Redesigning a minibinder against a bacterial YCII-related protein

The target was a bacterial YCII-related domain-containing protein, or possibly one domain of it: MAIIIVTPPKKLSEEDFEKAREDYQSYIKITADIENEIVVLGGEYHADAEKKLLEMGSKQENIWGGGYNLSINEVETNAMINIRTGRNDNPEILDAKIKAKFIKLTEKVLHEFI

The starting design was a 67-residue minibinder: MTEKEELEEQLKIVKAVLAEIKAVLESGDPEYNPSFKIPPNKESYEAAEKEAKEYIKYYEKELKELQ

Two binder helices and the loop between them met the target. The first helix lay along the target's stretch from Met80 to Pro91, and the loop passed over target Asn69 and Glu76. The second helix ran from target Tyr24, Gln25 and Ser26 toward Tyr45 and His46. All structures and outcomes were computed rather than measured, with the effect of each edit inferred from a predicted interface. Each variant was built on the best design so far, the incumbent, and compared with it.

The first variant changed Glu54 to His in the second helix, where the glutamate rested against target Tyr45. The edit was predicted to strengthen binding and was carried forward. His54 met the same tyrosine, while binder Glu51 lost touch with target Met80. A ring may have suited the aromatic neighbour better than a carboxylate did.

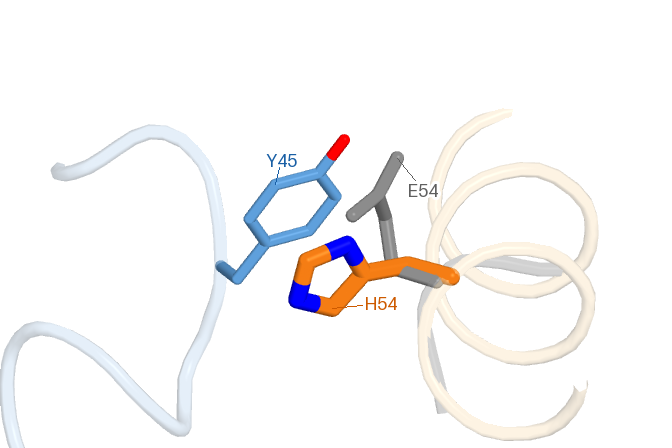
Glu54 to His beside target Tyr45, with the old side chain in gray, the new one in orange and the target in blue. Throughout, dashed lines are the polar contacts of just the one model drawn; some don't hold up in repeat predictions, and the text doesn't count them.

Next came Ile13 to His, at a first-helix position that leaned on target Ile83 and Asp89. This variant was dropped as a poorer predicted binder. It could not be placed reliably on the target, so one can only infer that a polar ring was a poor substitute for hydrocarbon beside Ile83.

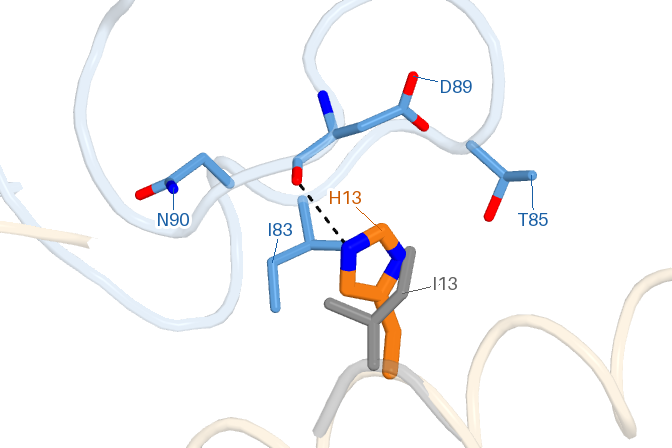
Ile13 to His, with target Ile83, Thr85, Asp89 and Asn90.

In the loop, Asn41 to His replaced a residue that hydrogen-bonded to target Ser26 and Asn69. The modelled interaction was essentially unaffected, and the incumbent stayed. Histidine bonded to both residues too, though no longer to the backbone of Ser26, which suggested that either polar side chain could bridge them.

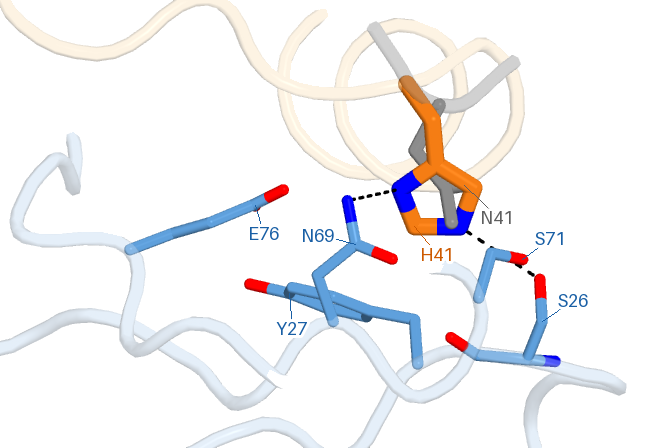
Asn41 to His, with target Ser26, Asn69 and Ser71.

Val14 to Ala, Glu43 to Asp and Glu51 to Ile arrived together. Val14 had only grazed target Met80 and Ile83, while Glu43 hydrogen-bonded to target Gln25 and Ser26. Glu51 formed a salt bridge with target Lys29, lay against Tyr45 and hydrogen-bonded to His46. For predicted binding, the combination was highly detrimental and was discarded. No dependable complex emerged. Losing the polar network of Glu51 was a plausible cause, but this variant could not separate the edits.

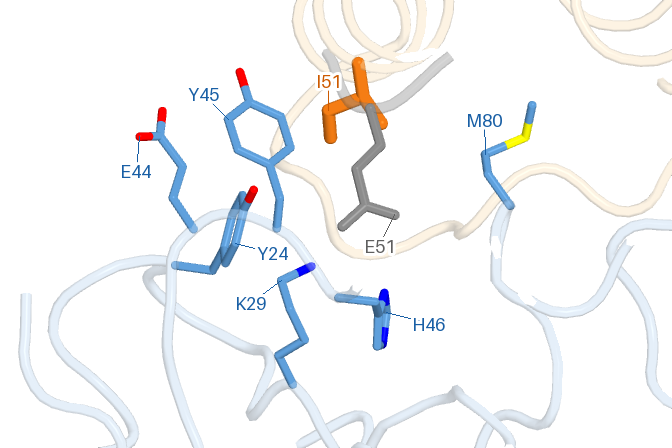
Glu51 to Ile, with target Lys29, Tyr45 and His46.

Glu43 to Asp was then tried alone. The glutamate touched target Tyr24 and Gln25, and bonded to the backbone of Gln25 and Ser26 and to the Ser26 hydroxyl. In the incumbent, the edit appeared favourable to predicted binding and was kept. Aspartate preserved those hydrogen bonds and gave up only the packing against Gln25. The shorter acid may have paid less in lost flexibility for the same grip.

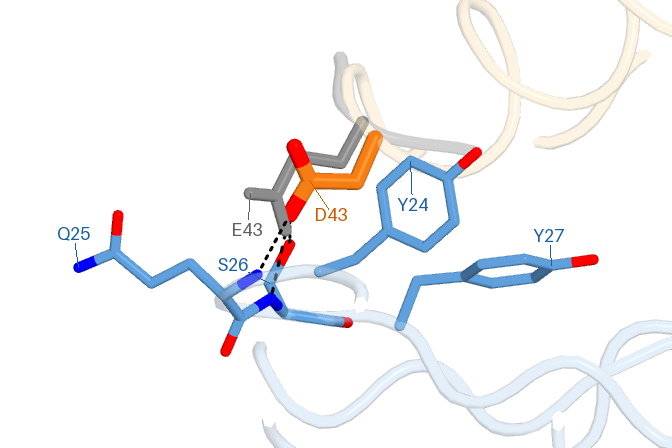
Glu43 to Asp, with target Tyr24, Gln25 and Ser26.

Glu51 to Leu changed only the second-helix residue that engaged target Lys29, Tyr45 and His46. It greatly weakened predicted binding and was rejected. The binder had no trustworthy placement. Leucine can form neither a salt bridge nor side-chain hydrogen bonds, so this site probably needed the carboxylate.

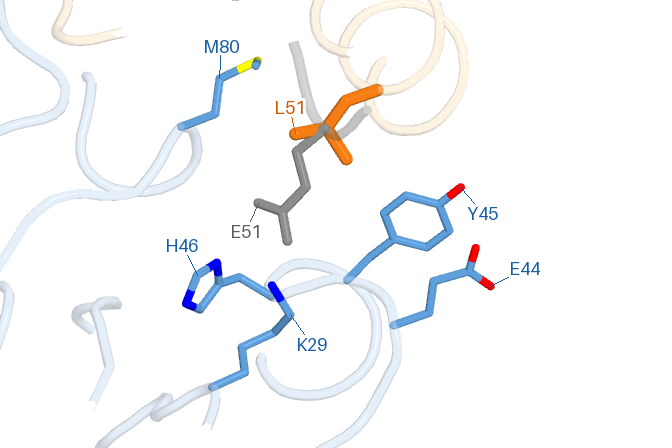
Glu51 to Leu, with target Lys29, Tyr45, His46 and Met80.

Asp43 to Ala shortened the side chain that touched target Tyr24 and bonded to Gln25 and Ser26. The variant was predicted to bind far worse and was dropped. Again no convincing complex formed. A methyl group cannot accept hydrogen bonds from the target's loop, as both acids had done, which likely explained the loss.

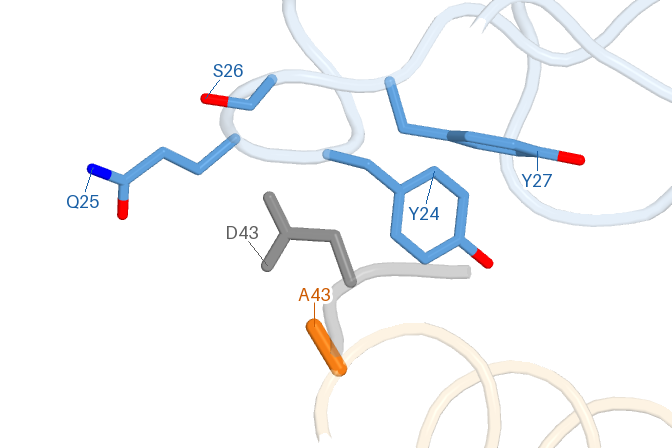
Asp43 to Ala, with target Tyr24, Gln25 and Ser26.

Another variant combined Ser44 to Lys, Glu51 to Asp and His54 to Tyr. Ser44 had touched target Tyr27 and bonded to Glu76, Glu51 held target Lys29 and His46, and His54 met target Tyr45. The modelled interaction was disfavoured, so the incumbent remained. Yet Lys44 made a salt bridge with target Glu76, Asp51 kept its polar partners, and Tyr54 also reached target Ala47. The binder's loop lost contacts with target Glu76, Asn90 and Pro91, but hydrogen bonds appeared elsewhere, leaving the cause unclear.

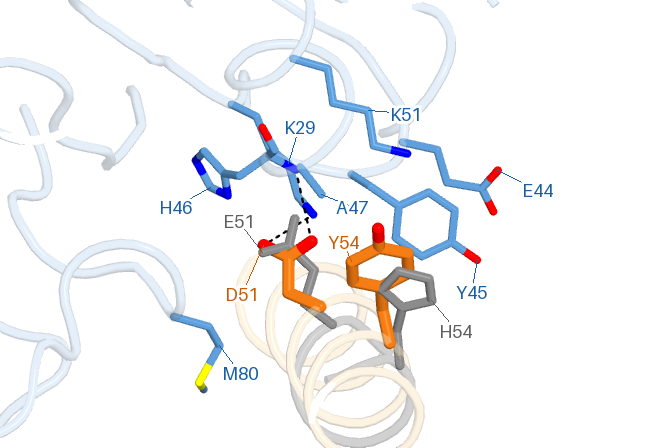
Glu51 to Asp and His54 to Tyr, with target Lys29, Tyr45, His46 and Ala47.

Near the amino terminus came Met1 to Phe, Glu6 to Ile and Gln10 to Asn. Met1 rested on target Thr85, Glu6 skimmed it, and Gln10 by then only brushed target Ile83, Arg84 and Thr85. As far as computed binding went, the set was beneficial, and all three edits were adopted. Phe1 covered target Thr85 and Gly86, while Ile6 remained marginal. Asn10 settled against target Ile83 and bonded to the backbone and side chain of Thr85. A closer fit to that loop probably helped, although no edit was isolated.

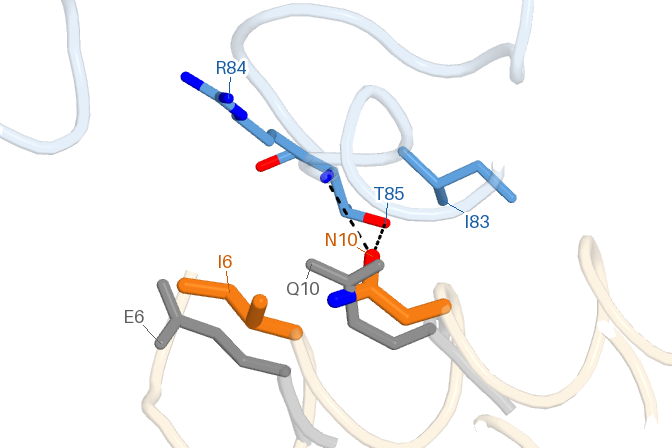
Gln10 to Asn and Glu6 to Ile, with target Ile83, Arg84 and Thr85.

Asn10 to Thr, Ser35 to Thr and Ala48 to Ile followed. Asn10 held target Ile83 and Thr85, the backbone of Ser35 bonded to target Asn90, and Ala48 scarcely reached target Met80. These edits seemed unfavourable to predicted binding and were left behind. Ile48 now pressed on Met80, and Thr10 still bonded to Thr85 but left Ile83. The bond to Asn90 vanished, and binder Phe1 slipped off Thr85. Those losses may have outweighed the added hydrophobic contact.

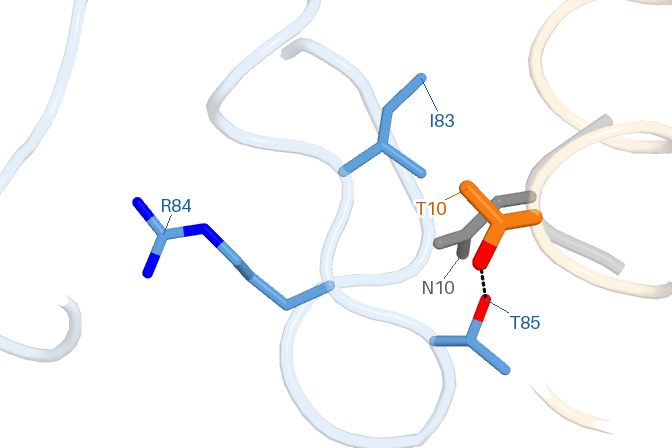
Asn10 to Thr, with target Ile83, Arg84 and Thr85.

The next variant carried Asn10 to Asp, Ile13 to Val and Pro39 to Ile. The old residues met target Ile83 and Thr85, Ile83 and Asp89, and Glu76, respectively. Together the edits weakened predicted binding, and none was retained. Asp10 and Ile39 kept their partners, but Val13 no longer reached target Asp89, and binder Ser35 lost its bond to target Asn90. A looser hold on that target loop was one possible reason.

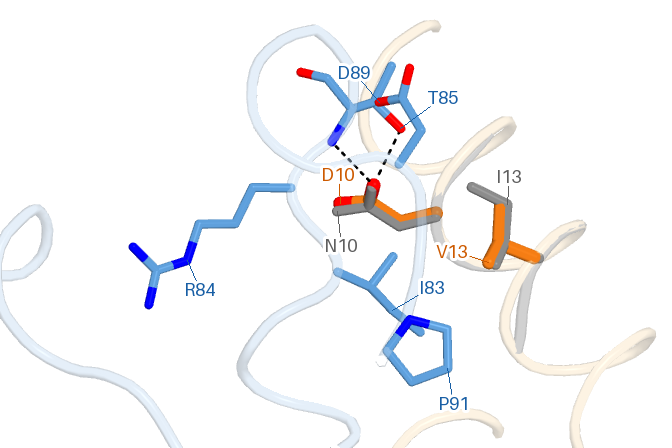
Asn10 to Asp and Ile13 to Val, with target Ile83, Thr85 and Asp89.

Asn41 to His returned alongside Ala47 to Asp and Glu51 to Met. Asn41 bridged target Ser26 and Asn69, binder Ala47 sat against target Tyr24 and Tyr27, and Glu51 engaged target Lys29 and His46. The variant was dropped, with far worse expected binding. His41 bonded to target Ser71, and Asp47 paired with Lys29. Met51 lay against target Tyr45 and Met80 without any polar bonds. As with leucine, the missing acid at position 51 was a likely culprit, and a nearby salt bridge apparently could not replace it.

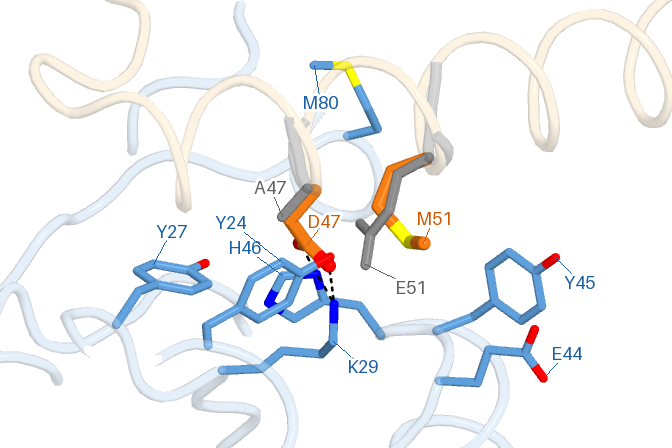
Glu51 to Met and Ala47 to Asp, with target Tyr24, Tyr27, Lys29 and His46.

Asn10 to Arg, Asn41 to Ser and Ala47 to Trp altered the contacts with target Ile83 and Thr85, Ser26 and Asn69, and Tyr24 and Tyr27, respectively. The predicted interaction was strongly disfavoured, and the incumbent stood. There was no reliable arrangement to inspect. Arginine or tryptophan may have crowded sites that had held small residues, but the blame could not be assigned.

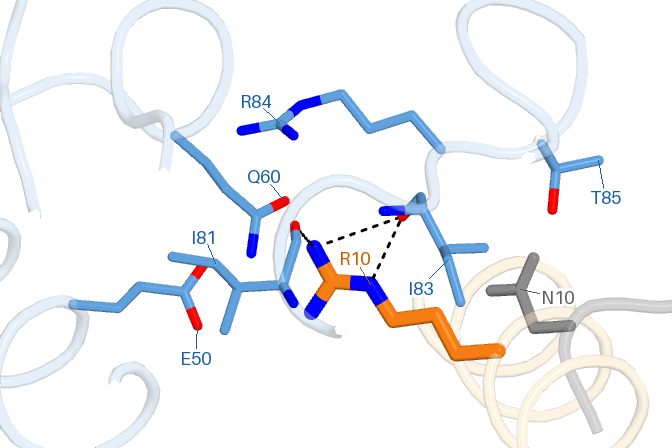
Asn10 to Arg, with target Ile83, Arg84 and Thr85.

Pro40 to Phe was combined with two reversions, Asp43 to Glu and His54 to Glu. Pro40 lay at the fringe of target Asn69, Asp43 held target Gln25 and Ser26, and His54 touched target Tyr45. For modelled binding the set was about neutral, and it was not adopted. Phe40 found no lasting partner, while both glutamates resumed their earlier contacts. The earlier gains at positions 43 and 54 may have depended on context, or Phe40 may have offset their loss indirectly.

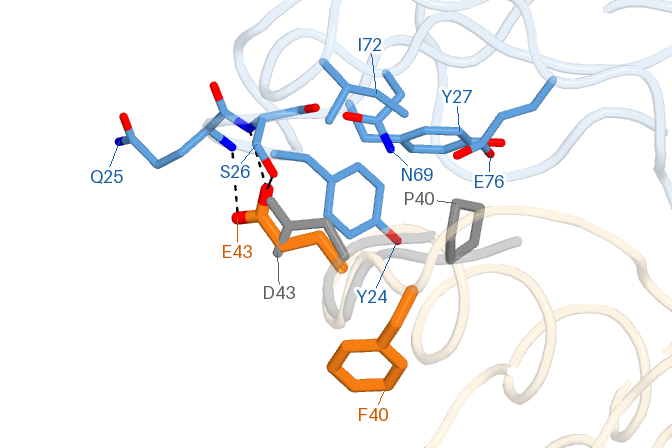
Asp43 to Glu and Pro40 to Phe, with target Tyr24, Gln25, Ser26 and Asn69.

Glu51 to Asp was then made alone, shortening the acid that met target Lys29, Tyr45 and His46. In this incumbent it appeared unfavourable to computed binding, so glutamate stayed. Asp51 retained the salt bridge and hydrogen bonds, but packed against target Met80 in place of His46. The shorter reach may have required a less comfortable fit in these surroundings.

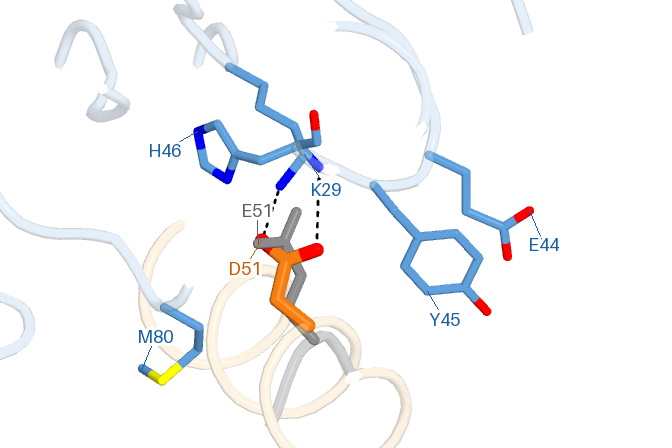
Glu51 to Asp, with target Lys29, Tyr45, His46 and Met80.

Glu51 to Asp was also tried with Ala47 to Ser and Tyr55 to Ile. Glu51 still held target Lys29 and His46, binder Ala47 touched target Tyr24 and Tyr27, and Tyr55 spanned target Ala47, Met80 and Ile81. The combination strengthened predicted binding and became the incumbent. Ser47 kept both tyrosines and added a hydrogen bond to Lys29. Asp51 maintained the glutamate's contacts, including the packing against His46. Ile55 touched only Met80, and binder Lys50 let go of target Glu44 and Tyr45. Since aspartate alone had fared worse, one or both companions probably compensated, perhaps by letting the helix seat differently.

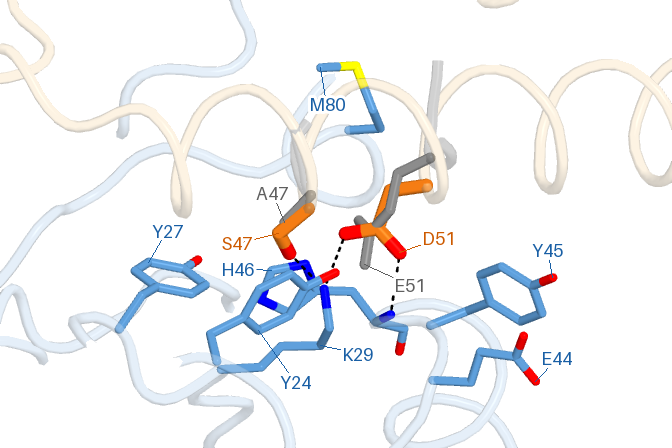
Glu51 to Asp and Ala47 to Ser, with target Tyr24, Tyr27, Lys29 and His46.

That variant was the best overall, with a confidently modelled interface and far better predicted binding than the start. It carried Phe1, Ile6, Asn10, Asp43, Ser47, Asp51, His54 and Ile55: FTEKEILEENLKIVKAVLAEIKAVLESGDPEYNPSFKIPPNKDSYESAEKDAKHIIKYYEKELKELQ

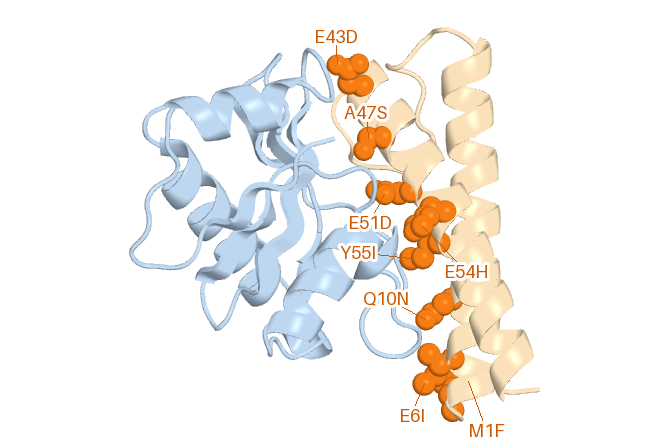
The final complex, with the target in pale blue, the binder in pale orange and the side chains that differ from the start as orange spheres.

Above all, the predictions favoured two acids on the binder's second helix. Position 43 needed aspartate or glutamate to hydrogen-bond with target Gln25 and Ser26. Position 51 needed a carboxylate for target Lys29 and His46, with aspartate coming out ahead only alongside Ser47 and Ile55. Around these, the better designs had a small residue at 47, histidine at 54 against target Tyr45, and asparagine at 41, where histidine was tolerated. Along target Ile83 and Thr85 they had isoleucine at 13 and, as part of one set, asparagine at 10 and phenylalanine at 1. The predictions argued most strongly against nonpolar replacements for either acid, plainly against histidine at 13, and more tentatively against bulky side chains at 10 and 47.